# Side-chain changes in a minibinder against an Arthrobacter DUF7793 protein

The target is a DUF7793 domain-containing protein from Arthrobacter: MTYNTGANVSVGRVSQGISRITLRPSARITEEDGQRTREELLALTGGTRGGVLLEITGVGSVSREAISVYSSAVTVSAFAILGSTPVDRVIAHGLLGLPLPACPSEYFTDEDEALNWLHSVSG

The starting design is a minibinder of 74 residues: GPDFLSKEAYEILAEVIYKYYPDISEEDVYEILKYLYNWTEFELYDFYSKYMPDLSEEEKKLYVNIFLEEKKKN

Structure prediction before any mutation:
């Protein structure tokens, strides 16, 4: 039951000022996927700074090149990364980058906690 | 163990992962170690400091050095 009918990454709105990026479960996220995500987010937001909920639960892998694209995003006012497993946490650590993101960033295992945090730090 | 680590290195590095994630599968342990293996000294130290905060400075240095020494062998 493998799906190859959609993109590895989807981008949408959660609420005013907060967007959701969802990585497809089992997907291997490439640099190209990262660049597409950045473009879709810019198109959705018009370049306005905003909070992002990044759902990575169950993703197969995220390449270091894709991590670099996410960690350099300057239009993001806060990053909440949502996952569930210890592997997800390690992937999230790489996504947060070692040049630190320019914004508050945190990992969560509960979606409501992540959204509450985004509202609190996005101000 | 995984091909990029000696048996001795694997046993030491996996033990701390099992301590923090006692229900983790061996497959997931391998995947975590694969990510960590490809990280720099600073990235490794930051990871241990943030996600395993009960480790002493000596323990963090030990684990980081194990990865560094294993990379030299490969």
């Amino acid at each position: 039951m493998t799906y190859n009918t959609g993109a590895n990454v989807s981008v949408g709105r959660v609420s005013q000022g907060i967007s959701r990026i969802t990585l497809r479960p089992s997907a291997r996220i490439t640099e190209e996927d990262g660049q597409r995500t950045r473009e879709e987010l810019l198109a959705l937001t018009g370049g306005t700074r905003g909070g992002v909920l990044l759902e990575i639960t169950g993703v197969g892998s995220v390449s270091r090149e894709a991590i670099s694209v996410y960690s350099s995003a300057v239009t993001v006012s806060a990053f909440a990364i949502l996952g569930s497993t210890p592997v997800d946490r390690v992937i999230a650590h790489g996504l947060l980058g070692l040049p630190l993101p320019a914004c508050p960033s945190e990992y969560f295992t509960d979606e409501d906690e992540a959204l509450n945090w985004l509202h609190s730090v996005s101000g | 163990g995984p091909d990029f680590l000696s048996k001795e290195a694997y046993e030491i590095l996996a033990e701390v992962i099992y301590k923090y994630y006692p229900d983790i599968s061996e497959e997931d342990v391998y995947e975590i170690l694969k990510y960590l293996y490809n990280w720099t000294e600073f990235e490794l130290y930051d990871f241990y400091s943030k996600y395993m905060p009960d480790l002493s400075e000596e323990e963090k240095k030990l684990y980081v050095n194990i990865f560094l020494e294993e990379k030299k062998k490969n």

The site centres on a helical stretch of the target, where P86, V87, V90 and I91 offer nonpolar surface alongside R89, H93 and G94. Target residues S61, V62, R64 and L98 lie nearby. The binder faces this site with its second and third helices and neighbouring loops.

All structures and binding effects here are computed estimates that await experimental confirmation. Each variant is built on the incumbent, the best design so far, and compared with it.

## K50->R

Binder K50, in helix 3, has no consistent contact with the target. Predicted binding strength for the K50->R variant is lower than for the starting design. The variant cannot be placed reliably, so contacts do not explain the cost of this charge-preserving change.

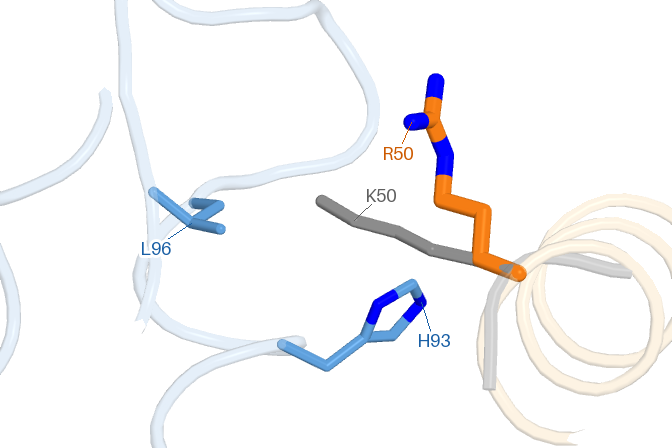
K50->R overlaid on the incumbent's pose near target H93 and L96, with the old side chain gray, the new one orange and target residues blue. In every panel, a dashed line is a polar contact in that particular model; some don't hold up in repeat predictions, and the text doesn't count them.

## Y21->F + I32->L

Here the binder's loop residue Y21, which rests on target P86, changes together with I32 of helix 2, which meets P86, V87 and V90. Predicted binding is diminished, and the binding geometry is uncertain. Either the lost hydroxyl or leucine's different branching could be responsible.

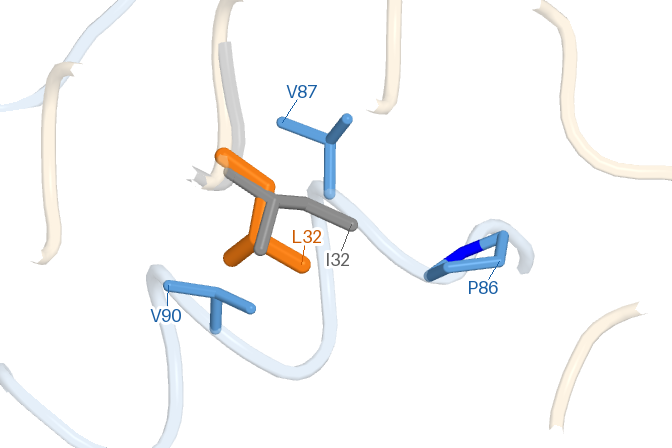
I32->L overlaid on the incumbent's pose, with target P86, V87 and V90.

## Y21->A + F47->M

Alanine removes the binder ring beside target P86, while methionine replaces F47 of helix 3, which lies against target V90 and H93. The computed outcome is negative for binding. No dependable pose emerges, although giving up both rings plausibly reduces nonpolar burial.

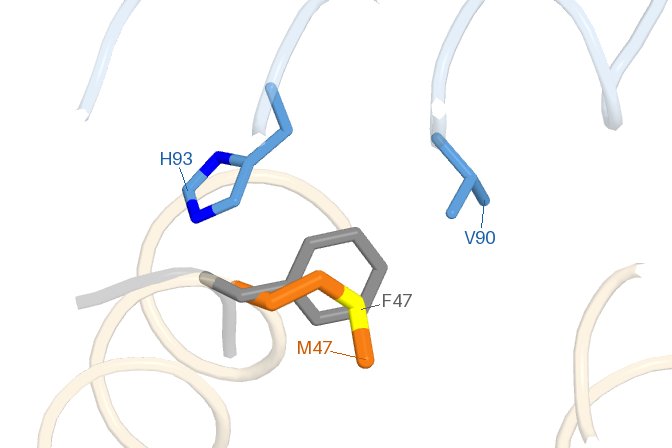
F47->M with target V90 and H93.

## D28->F + F47->Q

Binder D28, in helix 2, touches target V87, and binder F47 covers V90 and H93. Binding strength for this variant is predicted to fall below the incumbent's. Its placement is unresolved; a polar amide may suit V90 poorly, or the added ring may crowd V87.

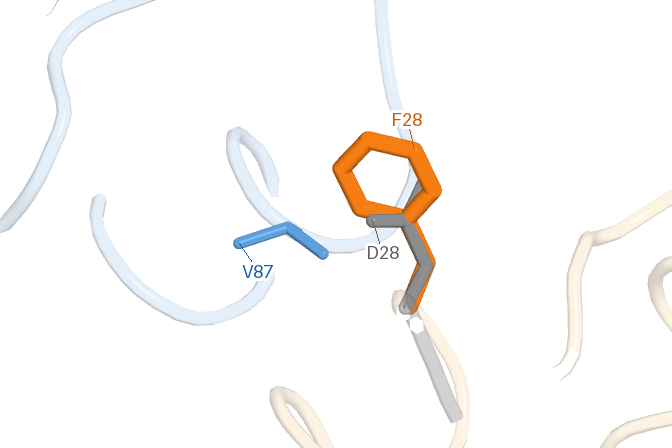
D28->F overlaid on the incumbent's pose, with target V87.

## I32->W

Here tryptophan replaces the binder isoleucine set among target P86, V87 and V90. Modelled binding is diminished, with no trustworthy pose. The indole may be too large for this space.

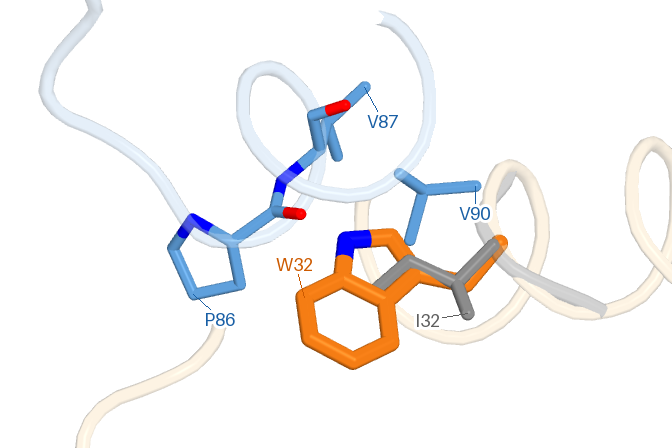
I32->W overlaid on the incumbent's pose, with target P86, V87 and V90.

## W39->Q

Binder W39 reaches from a loop to target V90, H93 and G94. With glutamine in its place, the computed outcome is negative for binding. The new contacts are uncertain, but an amide probably cannot replace the indole's broad face.

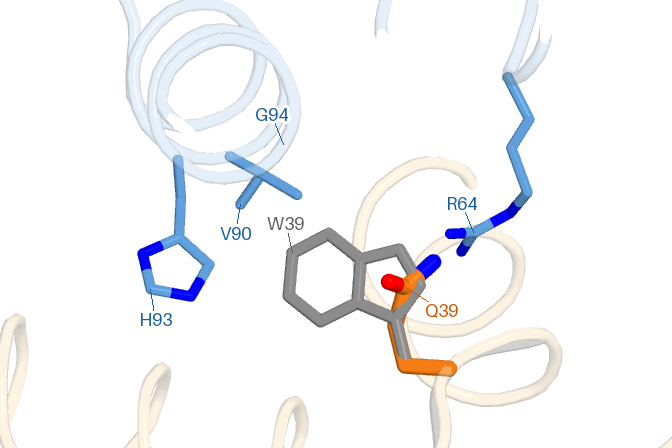
W39->Q overlaid on the incumbent's pose, with target R64, V90, H93 and G94.

## W39->V + E43->M

The same tryptophan becomes valine, and methionine replaces binder E43, which forms a salt bridge from helix 3 to target R64. Predicted binding strength is lower than for the incumbent, still the starting design. Without a reliable pose or separate changes, the lost ring and lost charge cannot be disentangled.

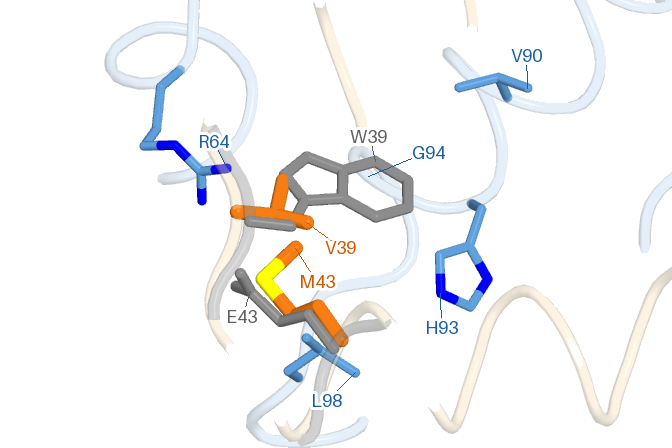
W39->V + E43->M overlaid on the incumbent's pose, with target R64, V90, H93, G94 and L98.

## E43->Q

Here the binder glutamate paired with target R64 becomes a neutral amide of similar size. Predicted binding is enhanced, and this variant becomes the incumbent. Q43 gives up the salt bridge and only grazes target H93, so the contacts leave the gain unexplained.

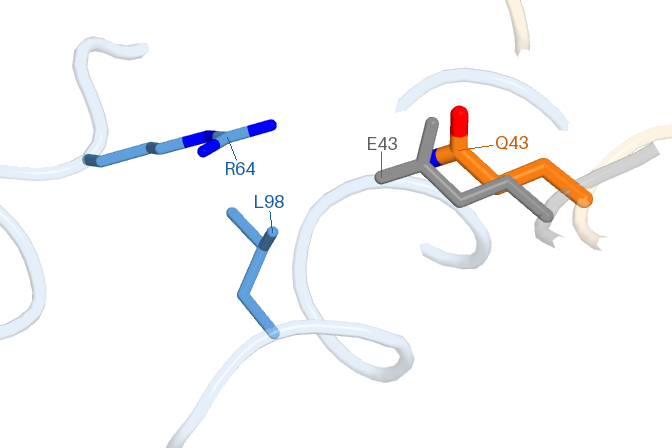
E43->Q with target R64 and L98.

## D28->P + F47->L

Proline replaces binder D28 beside target V87, and leucine replaces the ring against V90 and H93. The computed outcome is strongly negative for binding, and the pose is undetermined. Proline, lacking a backbone amide hydrogen, may disturb helix 2, while leucine may cover H93 less well than a flat ring.

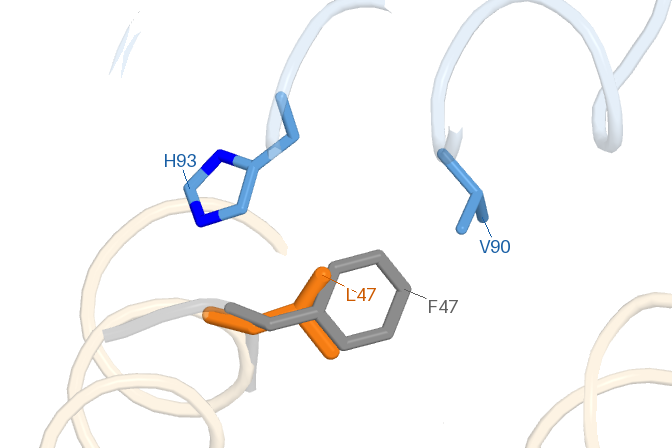
F47->L overlaid on the incumbent's pose, with target V90 and H93.

## Y51->Q

Binder Y51, in helix 3, lies against target R89 and H93 and hydrogen-bonds to the latter. Predicted binding strength for the Y51->Q variant is higher than for the incumbent, and the change is carried forward. Q51 keeps the R89 contact and the hydrogen bond, while binder K50 now meets H93. The slimmer side chain may let this helix settle more comfortably.

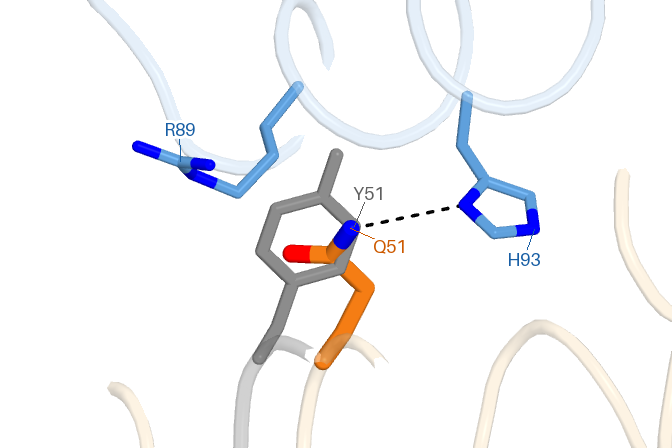
Y51->Q with target R89 and H93.

## E31->K + Q43->E

Here binder E31, touching target V87 from helix 2, reverses its charge, and binder Q43, now brushing R64 and H93, returns to glutamate. Modelled binding is enhanced, and both changes join Q51 in the incumbent.

K31 still touches V87, E43 restores the salt bridge to R64, and binder F42 and D46 gain contact with target L98. Neither change can take sole credit. Since glutamine outperforms glutamate in the starting design, the value of this bridge may depend on its surroundings.

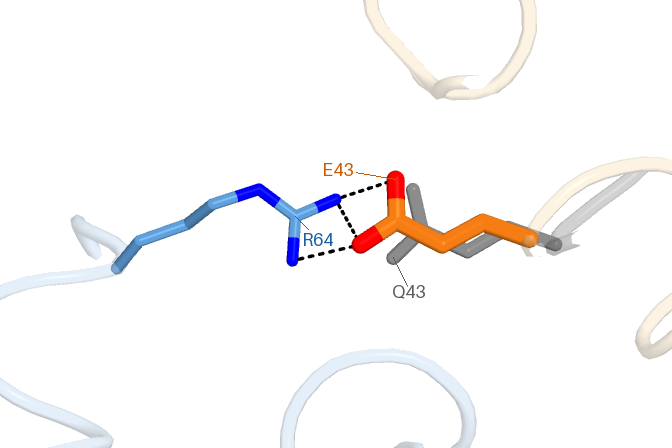
Q43->E with target R64.

## W39->E

Binder W39 now spans target R64, V90, H93 and G94. With glutamate there, the computed outcome is strongly negative for binding. E39 only skims R64, and binder Y35 loses both its contact with target S61 and its hydrogen bond to the V62 backbone. The indole seems to support neighbouring contacts as well as its own.

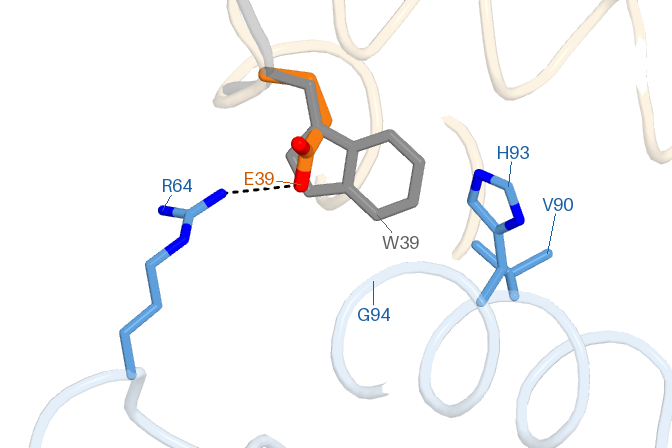
W39->E with target R64, V90, H93 and G94.

## F47->T

Threonine replaces the binder ring against target V90 and H93. Predicted binding strength is far lower than for the incumbent. T47 makes no lasting contact, and binder Q51 trades its hydrogen bond to H93 for one to the target's R89 backbone. Threonine is probably too short to fill the space.

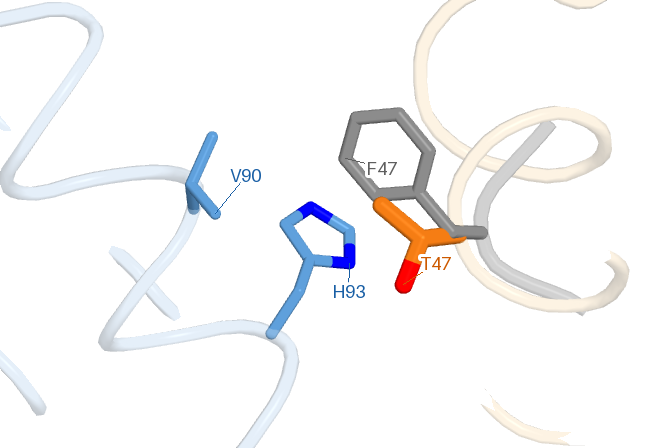
F47->T with target V90 and H93.

## Y21->T

Here the binder's loop tyrosine on target P86 becomes threonine. Predicted binding is diminished. T21 still reaches P86, but binder D46 loses contact with target L98. A ring may cover proline better and help hold the binder's orientation.

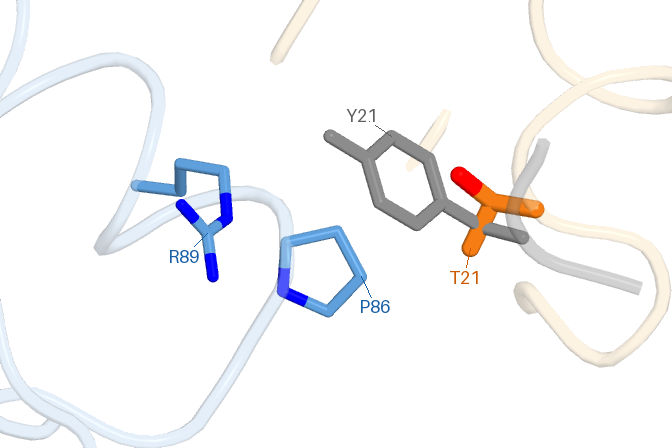
Y21->T with target P86 and R89.

## D46->M

Binder D46, in helix 3, hydrogen-bonds to target H93 and touches L98. For methionine, the computed outcome is strongly negative for binding. M46 makes only glancing contact with H93, binder F42 leaves L98, and binder Q51 loses its bond to H93. The short carboxylate appears to organise the polar contacts around this histidine.

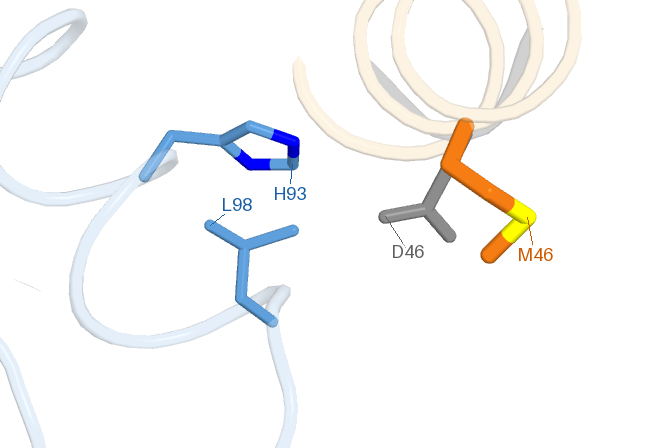
D46->M with target H93 and L98.

## E43->K + D46->Y

This variant replaces two binder acids: E43, paired with target R64, and D46, which engages target H93 and L98. Its predicted binding strength is far below the incumbent's. K43 hydrogen-bonds to the target's G94 backbone and Y46 leans on H93, which binder K50 no longer touches. These contacts apparently cannot replace those of the acids, and lysine may also repel R64.

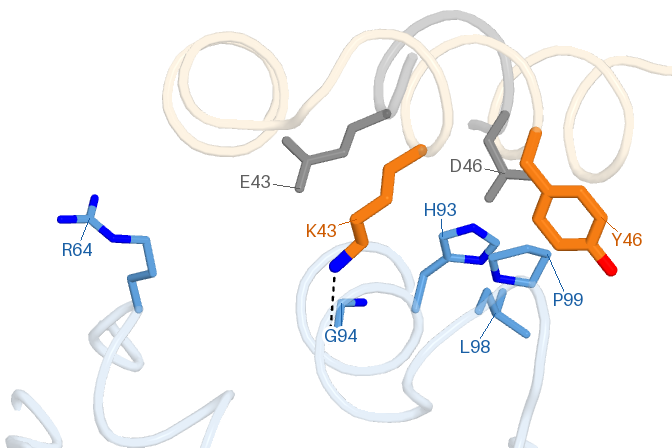
E43->K + D46->Y with target R64, H93, G94, L98 and P99.

## W39->F

Here a smaller aromatic ring replaces the binder indole that spans target R64, V90, H93 and G94. Modelled binding is diminished. F39 retains only H93, and binder D46 loses target L98, suggesting that reach matters in addition to aromatic character.

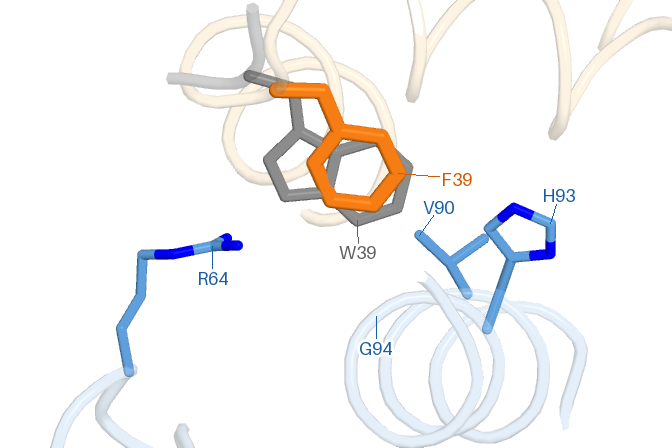
W39->F with target R64, V90, H93 and G94.

## I32->K + L36->H

In binder helix 2, I32 sits against target P86, V87 and V90, while L36 just brushes V90. With lysine and histidine in their places, the computed outcome is strongly negative for binding. No credible pose results, but burying polar groups against this nonpolar patch is likely to be costly.

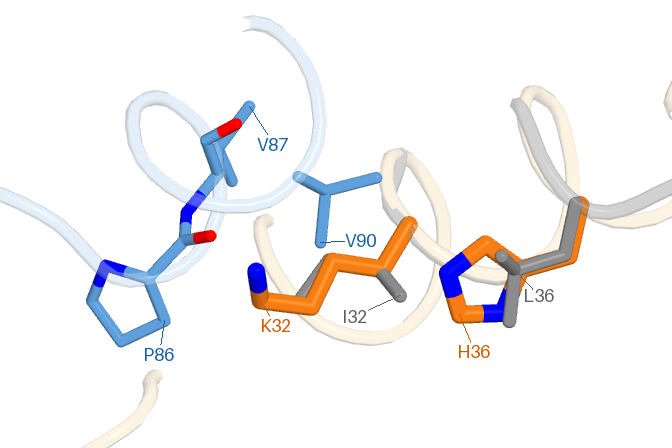
I32->K + L36->H overlaid on the incumbent's pose, with target P86, V87 and V90.

## The final design and what the target favors

The best design carries E31->K + Y51->Q, with position 43 back at glutamate: GPDFLSKEAYEILAEVIYKYYPDISEEDVYKILKYLYNWTEFELYDFYSKQMPDLSEEEKKLYVNIFLEEKKKN

It is predicted to bind far better than the starting design, and its interface is modelled with confidence.

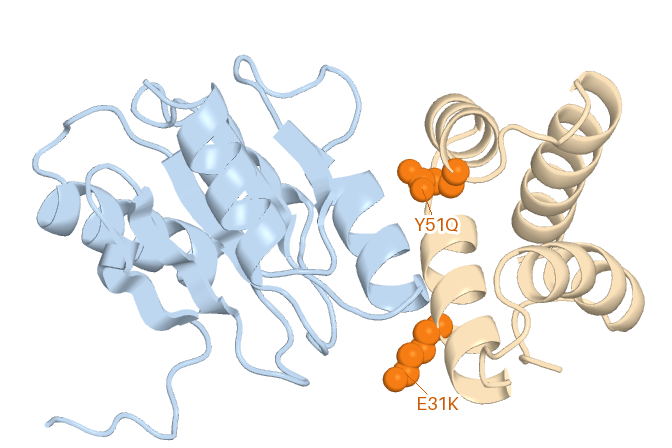
The final complex, with the target pale blue, the binder pale orange and side chains that differ from the start as orange spheres.

The predictions favor a closely fitted nonpolar core on the binder: isoleucine at 32 against target P86, V87 and V90, tryptophan at 39 across V90, H93 and G94, and phenylalanine at 47 against V90 and H93. Binder Y21 covers P86, and binder Y35 bonds to the target's V62 backbone, although Y35 is never varied.

Around target H93, they favor compact hydrogen-bonding groups, with aspartate at binder position 46 and glutamine at 51, beside lysine at 50. Binder K31 and E43 are supported only as a pair, and the salt bridge to target R64 is not a predicted advantage in every setting.

The predictions weigh against shrinking the aromatic residues at binder positions 21, 39 and 47, putting polar groups in the core, enlarging I32, or replacing D46 with a bulkier, less polar residue.